Client: The target is a DUF465 domain-containing protein from Gammaproteobacteria.

Target sequence: MLGESHALLVEFPAHKATIEALGQSDQAFTSQMQKYDALDNEIRELELSNSPIEDNEMHQMKHQRSILKDQLYQCLLHAS

Starting nanobody, numbered sequentially rather than by an antibody scheme: QVQLVETGGGSVQAGDSLTLSCAASERISSLRMIGWYRQVPGKEREPVAALQIRIDLTNYADSVEGRFTISRDNAKNTMYLRMSSLKPEDTAVYYCAARRKLPSGEIKKYWGQGTQVTVSS

Folding the sequences together gives this model.
């Protein structure tokens, strides 16, 4: 994924091999990772657009991102 | 400039279902977000449901999770809010909303004029 953020790999660089292995073998993990990365990219774009409305929608998006990140991290711990 | 027009509001009884519609003046597939908000007199407008178009991700307010469903029909340029198991607490003016990325790079939010939903016990 090109752009300003490689969010999952940036957050968990020590788990790069585990992320790649699960992405090849675990459909549930792959689906969650893709959702997390897409959500992170959408949030980043909204922030860069200079429409910094303190909108409950933006807060809900960031909360969902945190939930997905925590779920993915637990997957990484259990697989390593 | 995105124009949004809500229809489908009305008076129903607790437990009933109701579907709201919102017609958009632009293709929904080119928008970034479509969503529904509601406002009770004297309170701030609050989010009910949102669909982030490019990532096909929905979010719902806790108070409506499991009862309300946001959807869209790209061919008709229309978004929907299906509301089931309605409660008196759901009584409000419902607004549809959308975000569009402008040529400047700004992402702006646009609002409809609102439709009244009244739920009697």
């Amino acid at each position: 994924m090109l752009g300003e953020s490689h969010a999952l790999l940036v957050e968990f660089p020590a788990h790069k091999a585990t992320i790649e292995a699960l992405g090849q073998s675990d459909q549930a993990f792959t689906s969650q990772m893709q959702k997390y990365d897409a959500l992170d990219n959408e949030i980043r774009e909204l922030e860069l657009s200079n429409s910094p409305i303190e909108d409950n929608e933006m807060h809900q998006m960031k909360h969902q991102r945190s939930i997905l990140k925590d779920q993915l991290y637990q997957c990484l711990l259990h697989a390593s | 400039q995105v124009q949004l027009v809500e229809t489908g509001g009305g008076s129903v009884q607790a437990g009933d279902s109701l579907t709201l519609s919102c017609a958009a003046s632009e293709r929904i597939s080119s928008l970034r977000m479509i969503g529904w908000y509601r406002q009770v007199p004297g309170k701030e407008r609050e989010p009910v449901a949102a669909l982030q178009i490019r990532i096909d991700l929905t979010n719902y307010a806790d108070s409506v999770e499991g009862r309300f469903t946001i959807s869209r029909d790209n061919a008709k340029n229309t978004m929907y809010l299906r509301m089931s198991s309605l409660k008196p607490e759901d009584t409000a003016v419902y607004y549809c909303a959308a975000r569009r990325k402008l040529p400047s790079g700004e992402i702006k939010k646009y609002w409809g004029q609102g439709t009244q939903v009244t739920v009697s016990s």

Consultant: All structures and binding effects here are computed predictions, not measurements.

Client: The first round is K109D in the binder's CDR3, where K109 forms a salt bridge with target E57. Is it expected to enhance or reduce affinity?

Consultant: It is expected to reduce it, so the starting design remains our baseline, the best so far. The variant cannot be placed reliably on the target, but aspartate probably turns attraction to E57 into repulsion.

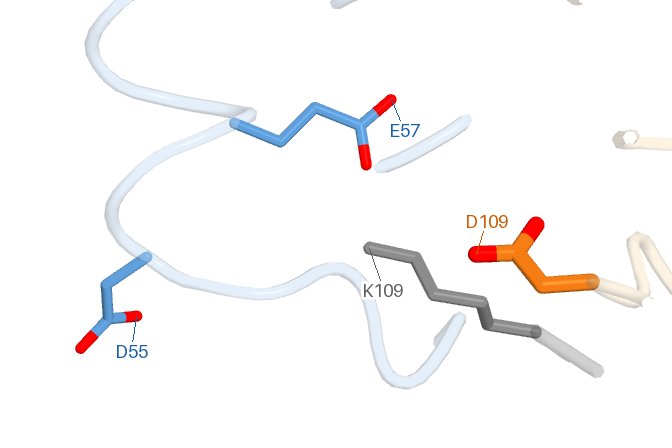
K109D near target D55 and E57, with the old side chain gray, the new one orange and target residues blue. Dashes in these pictures mark polar contacts in a single prediction; the text counts only contacts that most of the models share.

Client: In CDR1, binder M33 only grazes target E57. Is M33Y predicted to bind more weakly than the baseline, or more strongly?

Consultant: More weakly, by prediction, so M33 stays. No dependable binding arrangement emerges, leaving no contacts to interpret. A rigid ring may fit poorly where flexible methionine sits.

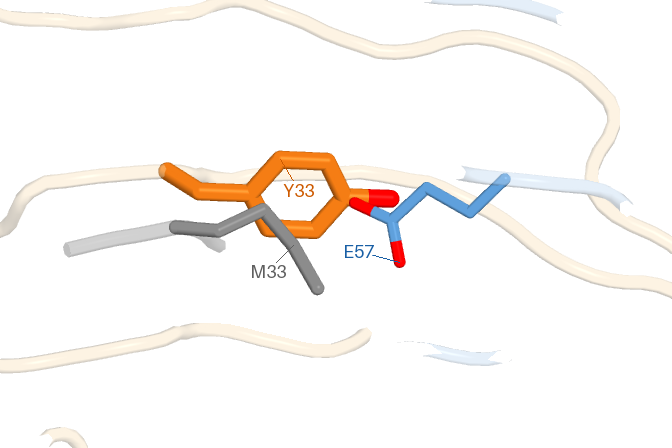
M33Y beside target E57.

Client: Binder I107 in CDR3 rests against target E45, L46 and S49, with a backbone hydrogen bond to S51. How does I107W look for binding?

Consultant: Promising: predicted binding improves, and W107 joins the baseline. It lies against target E45, L46 and P52 and hydrogen-bonds to S49. A broad ring with a polar NH plausibly suits this partly nonpolar patch. Elsewhere, binder P47 gains contacts with target E57 and Q60, and binder N59 with target M61, which may contribute.

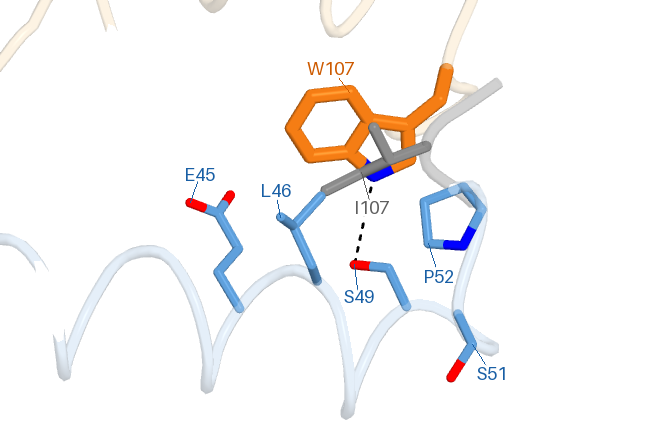
I107W with target E45, L46, S49, S51 and P52.

Client: Binder N59 in CDR2 touches target Q60 and M61. What would you expect N59F to do to binding strength, if anything?

Consultant: Probably weaken it, so N59 stays. Phenylalanine reaches target L39, M61 and Q64, but binder P47 loses its contact with target E57 and its backbone hydrogen bond to Q60, while binder Q52 leaves target M61. Accommodating the ring seems to cost more than it brings.

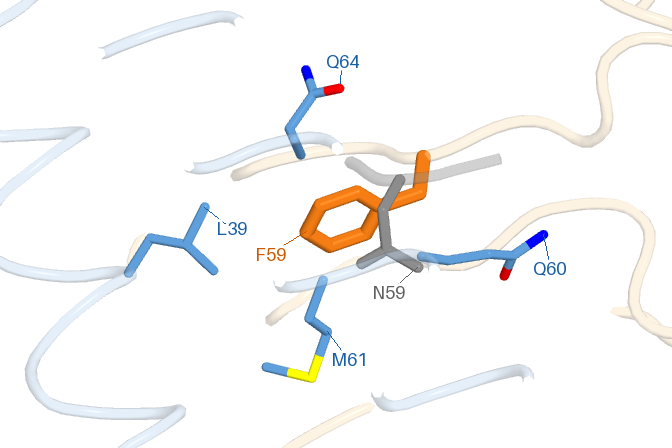
N59F among target L39, Q60, M61 and Q64.

Client: Back to binder M33 and its faint contact with target E57. Give me a call on M33H: keep, cut, or indifferent?

Consultant: Cut; modelled binding worsens. Histidine hydrogen-bonds to target E42 and touches L46, yet binder P47, N59 and W107 each give up an interaction. The local gains may come at the price of unsettling the wider interface.

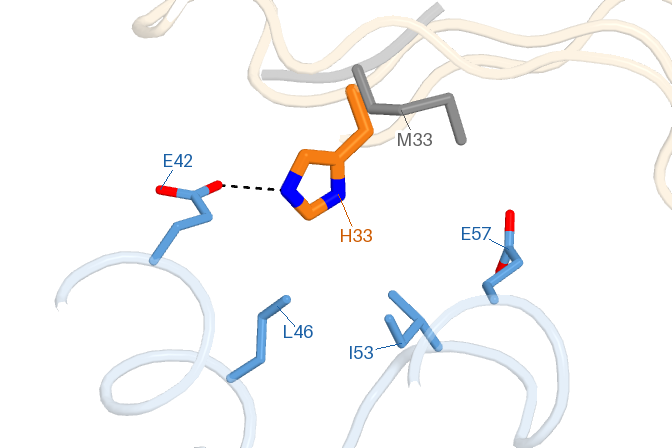
M33H with target E42, L46, I53 and E57.

Client: In CDR2, binder I55 sits against target A38, L39 and E42. Is the I55Y version expected to be a better binder than the baseline?

Consultant: No, it is predicted to be poorer, and we drop it. Tyrosine retains only target A38, and binder Q52 and N59 lose hold of target M61, despite new contacts elsewhere. The ring is probably too large to sit against this stretch of helix.

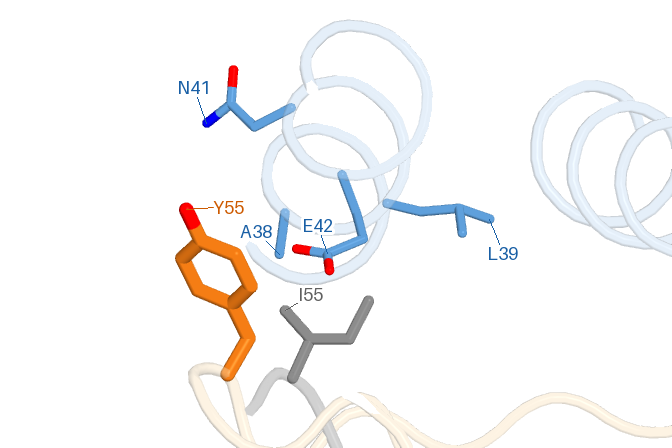
I55Y beside target A38, L39, N41 and E42.

Client: Binder R99 in CDR3 touches target I53 and forms a salt bridge with E57. Is R99E expected to enhance affinity or reduce it?

Consultant: The expectation is a reduction, so R99 stays. Glutamate hydrogen-bonds to target S51 and touches P52, but the E57 bridge disappears, as does the one from binder R32 to target E45. A negative charge likely suits this acidic surface poorly.

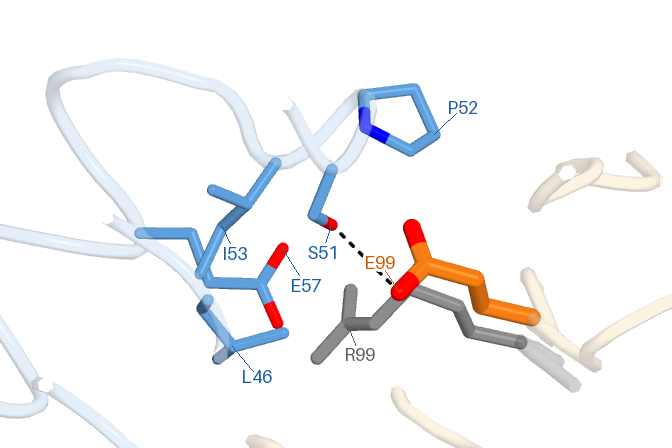
R99E with target L46, S51, P52, I53 and E57.

Client: Binder R32 in CDR1 makes salt bridges with target E42 and E45. Would R32F be expected to bind more weakly or more strongly than the baseline?

Consultant: Far more weakly, the predictions say, so we retain R32. There is no trustworthy structure for this complex. Phenylalanine cannot pair with those glutamates, which suggests that the charge pairing is an important anchor.

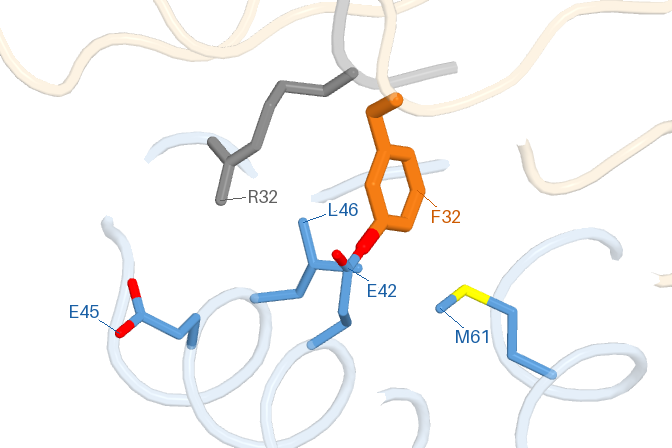
R32F near target E42, E45, L46 and M61.

Client: This round is M33F, again replacing the binder methionine that just brushes target E57. How does it look?

Consultant: Poor; computed binding deteriorates, and M33 stays. Phenylalanine meets target L46 and I53, but binder P47 comes away from target E57 and Q60. Tyrosine, histidine and phenylalanine all fare worse, so this position appears to disfavor rings regardless of polarity.

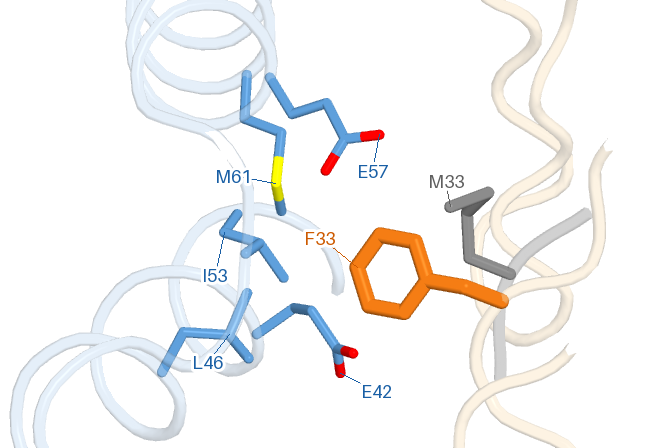
M33F among target E42, L46, I53, E57 and M61.

Client: Binder K109 still has its salt bridge to target E57. What, if anything, would you expect K109Y to do to binding?

Consultant: Probably strengthen it, so Y109 enters the baseline alongside W107. Tyrosine holds target E57 through a hydrogen bond and adds packing against P52 and I53 in the target's loop. Binder framework residue Y37 also reaches target E54. The position evidently needs no positive charge: unlike aspartate, tyrosine can partner E57 while covering nonpolar surface.

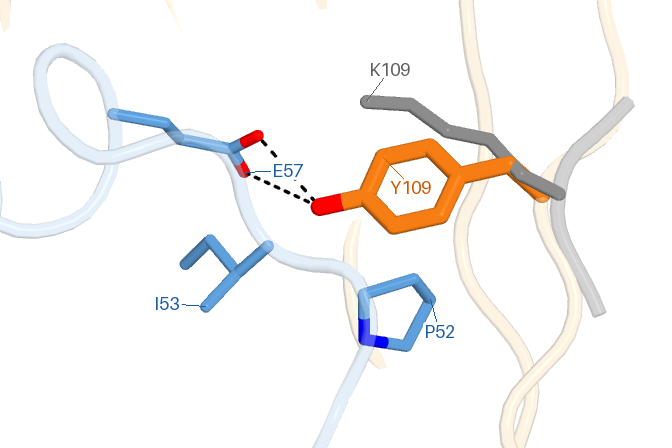
K109Y with target P52, I53 and E57.

Client: Binder W107 now contacts target E45, L46, S51 and P52 and hydrogen-bonds to S49. What is your call on the reversal, W107I: keep, cut, or indifferent?

Consultant: Indifferent; predicted binding is about flat, and the baseline keeps W107. Isoleucine touches target S51 and I53, with a backbone hydrogen bond to S51. Binder R32 loses its salt bridges, while binder Q52 and D62 gain hydrogen bonds to target E57 and H63, respectively. The contacts do not readily explain the tie, but tryptophan's earlier advantage may depend on its surroundings, which now include Y109.

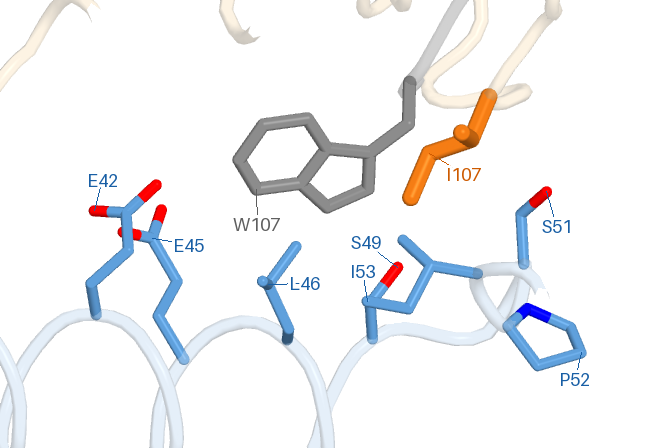
W107I with target E42, E45, L46, S49, S51, P52 and I53.

Client: Binder R54 in CDR2 forms salt bridges with target E42 and E45. Is R54Q predicted to make a better binder than the baseline?

Consultant: No, a far poorer one by prediction, so R54 stays. Glutamine finds no lasting contact with the target, and some packing is lost elsewhere. Binder R99 picks up a bridge to target E42, apparently without compensating. A neutral polar group seems a poor substitute for a positive charge here.

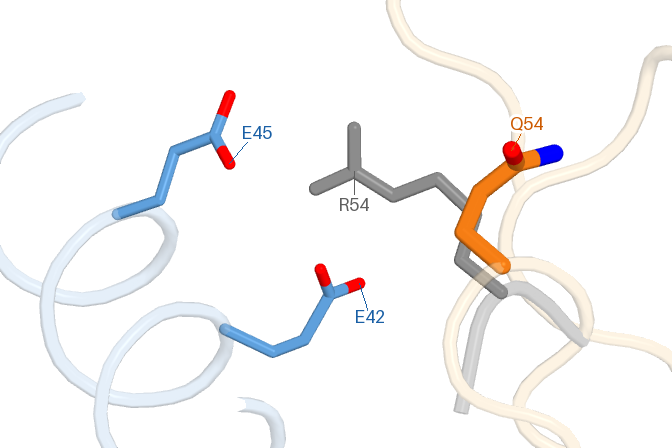
R54Q beside target E42 and E45.

Client: Binder N59 now lies against target Q60, M61 and Q64. Is N59T expected to be affinity-enhancing or affinity-reducing?

Consultant: It is expected to be reducing, so the baseline stands. Threonine keeps target Q60 and M61 but misses Q64, and binder I55 loses target E42. With both phenylalanine and threonine faring worse, asparagine's particular reach and shape may be what fits.

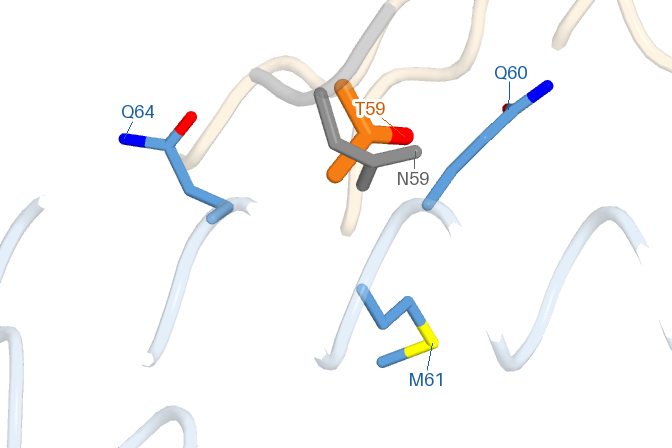
N59T with target Q60, M61 and Q64.

Client: Binder I55 currently touches target K35, A38, L39 and E42. Is I55A predicted to bind more weakly than the baseline, or more strongly?

Consultant: More strongly, as modelled, and A55 is carried forward. Alanine still meets target A38 and L39. Binder D56 gains a salt bridge to target K35, binder L57 also contacts that lysine, and binder R32 settles against target E42. A small side chain may let its neighbors seat better, consistent with the setback from bulky tyrosine.

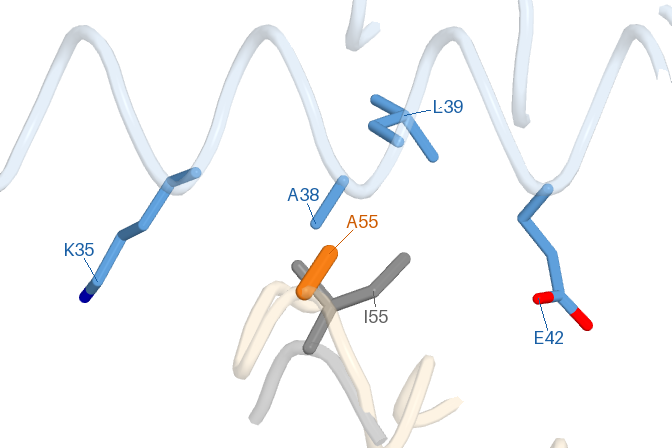
I55A beside target K35, A38, L39 and E42.

Client: Binder R99 now bridges to target E42 and E57 and touches L46. Keep, cut, or indifferent on R99K?

Consultant: Cut; predicted binding worsens sharply. Lysine preserves the bridge to target E57 but loses E42 and L46. Charge alone appears insufficient: arginine's broad guanidinium group can probably span these glutamates in a way that lysine's amine cannot.

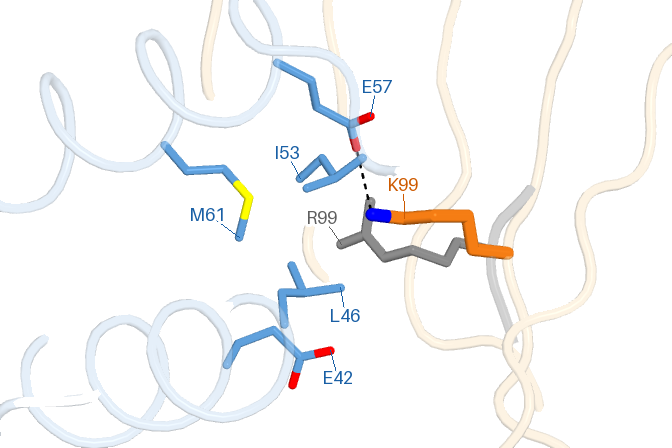
R99K among target E42, L46, I53, E57 and M61.

Client: Binder T58 in CDR2 hardly reaches target Q64. Is the T58S version expected to be a better binder than the baseline?

Consultant: No, they are predicted to be on par, so T58 remains. Serine has the same marginal contact, suggesting that threonine's extra methyl group does little at the interface.

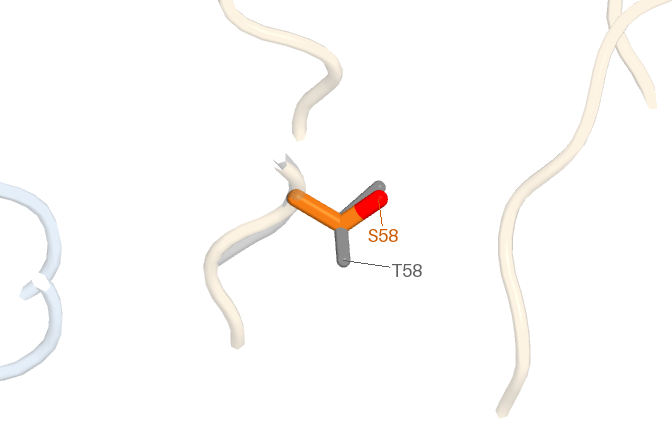
T58S, with no target residue close enough to be drawn.

Client: Binder L57 in CDR2 nestles against target K35, L39 and L68. How does L57Q look for binding?

Consultant: Unremarkable, with modelled binding about unchanged, so L57 stays. Glutamine keeps target K35 and L68 and hydrogen-bonds to Q64, but loses L39. Binder D56 also loses its backbone hydrogen bond to target K35. The gains and losses plausibly cancel.

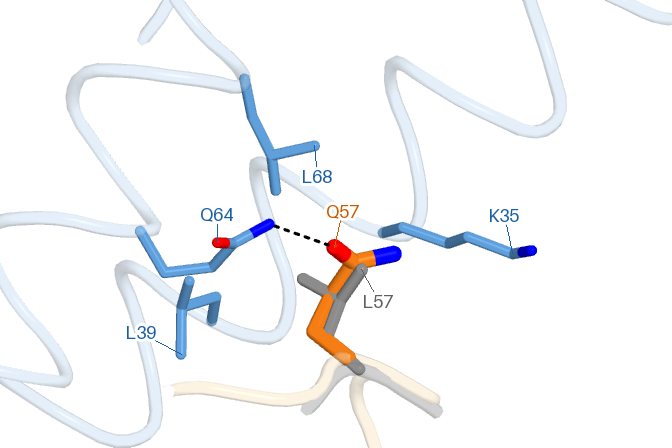
L57Q with target K35, L39, Q64 and L68.

Client: Which design comes out best overall?

Consultant: The one carrying I55A, I107W and K109Y. It is predicted to bind far better than the starting design, and its interface is modelled with confidence.

Final sequence: QVQLVETGGGSVQAGDSLTLSCAASERISSLRMIGWYRQVPGKEREPVAALQIRADLTNYADSVEGRFTISRDNAKNTMYLRMSSLKPEDTAVYYCAARRKLPSGEWKYYWGQGTQVTVSS

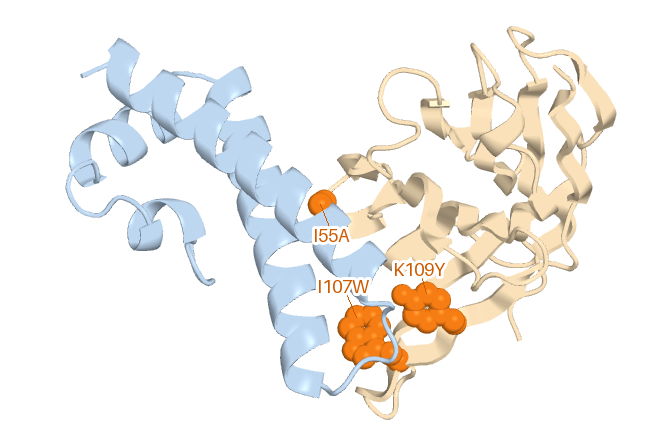
The whole final complex, with the target pale blue, the binder pale orange and side chains that differ from the start as orange spheres.

Client: What does this target want from a binder?

Consultant: Above all, the predictions favor arginines at binder positions 32, 54 and 99, facing the acidic patch of target E42, E45 and E57. Replacing them brings the largest predicted losses, even with lysine at 99.

Against the target's loop around P52 and I53, they favor aromatic residues that can also donate a hydrogen bond: tyrosine at binder 109 and tryptophan at 107, although isoleucine does about as well at 107 once Y109 is present. Along the target's helices, they favor a small alanine at binder 55 and asparagine at 59, while glutamine at 57 and serine at 58 are tolerated.

They argue against acidic residues at binder 99 or 109, rings at 33, 55 or 59, and threonine at 59. New contacts at an edited position can accompany weaker predicted binding, so each edit is best judged by what happens across the whole interface.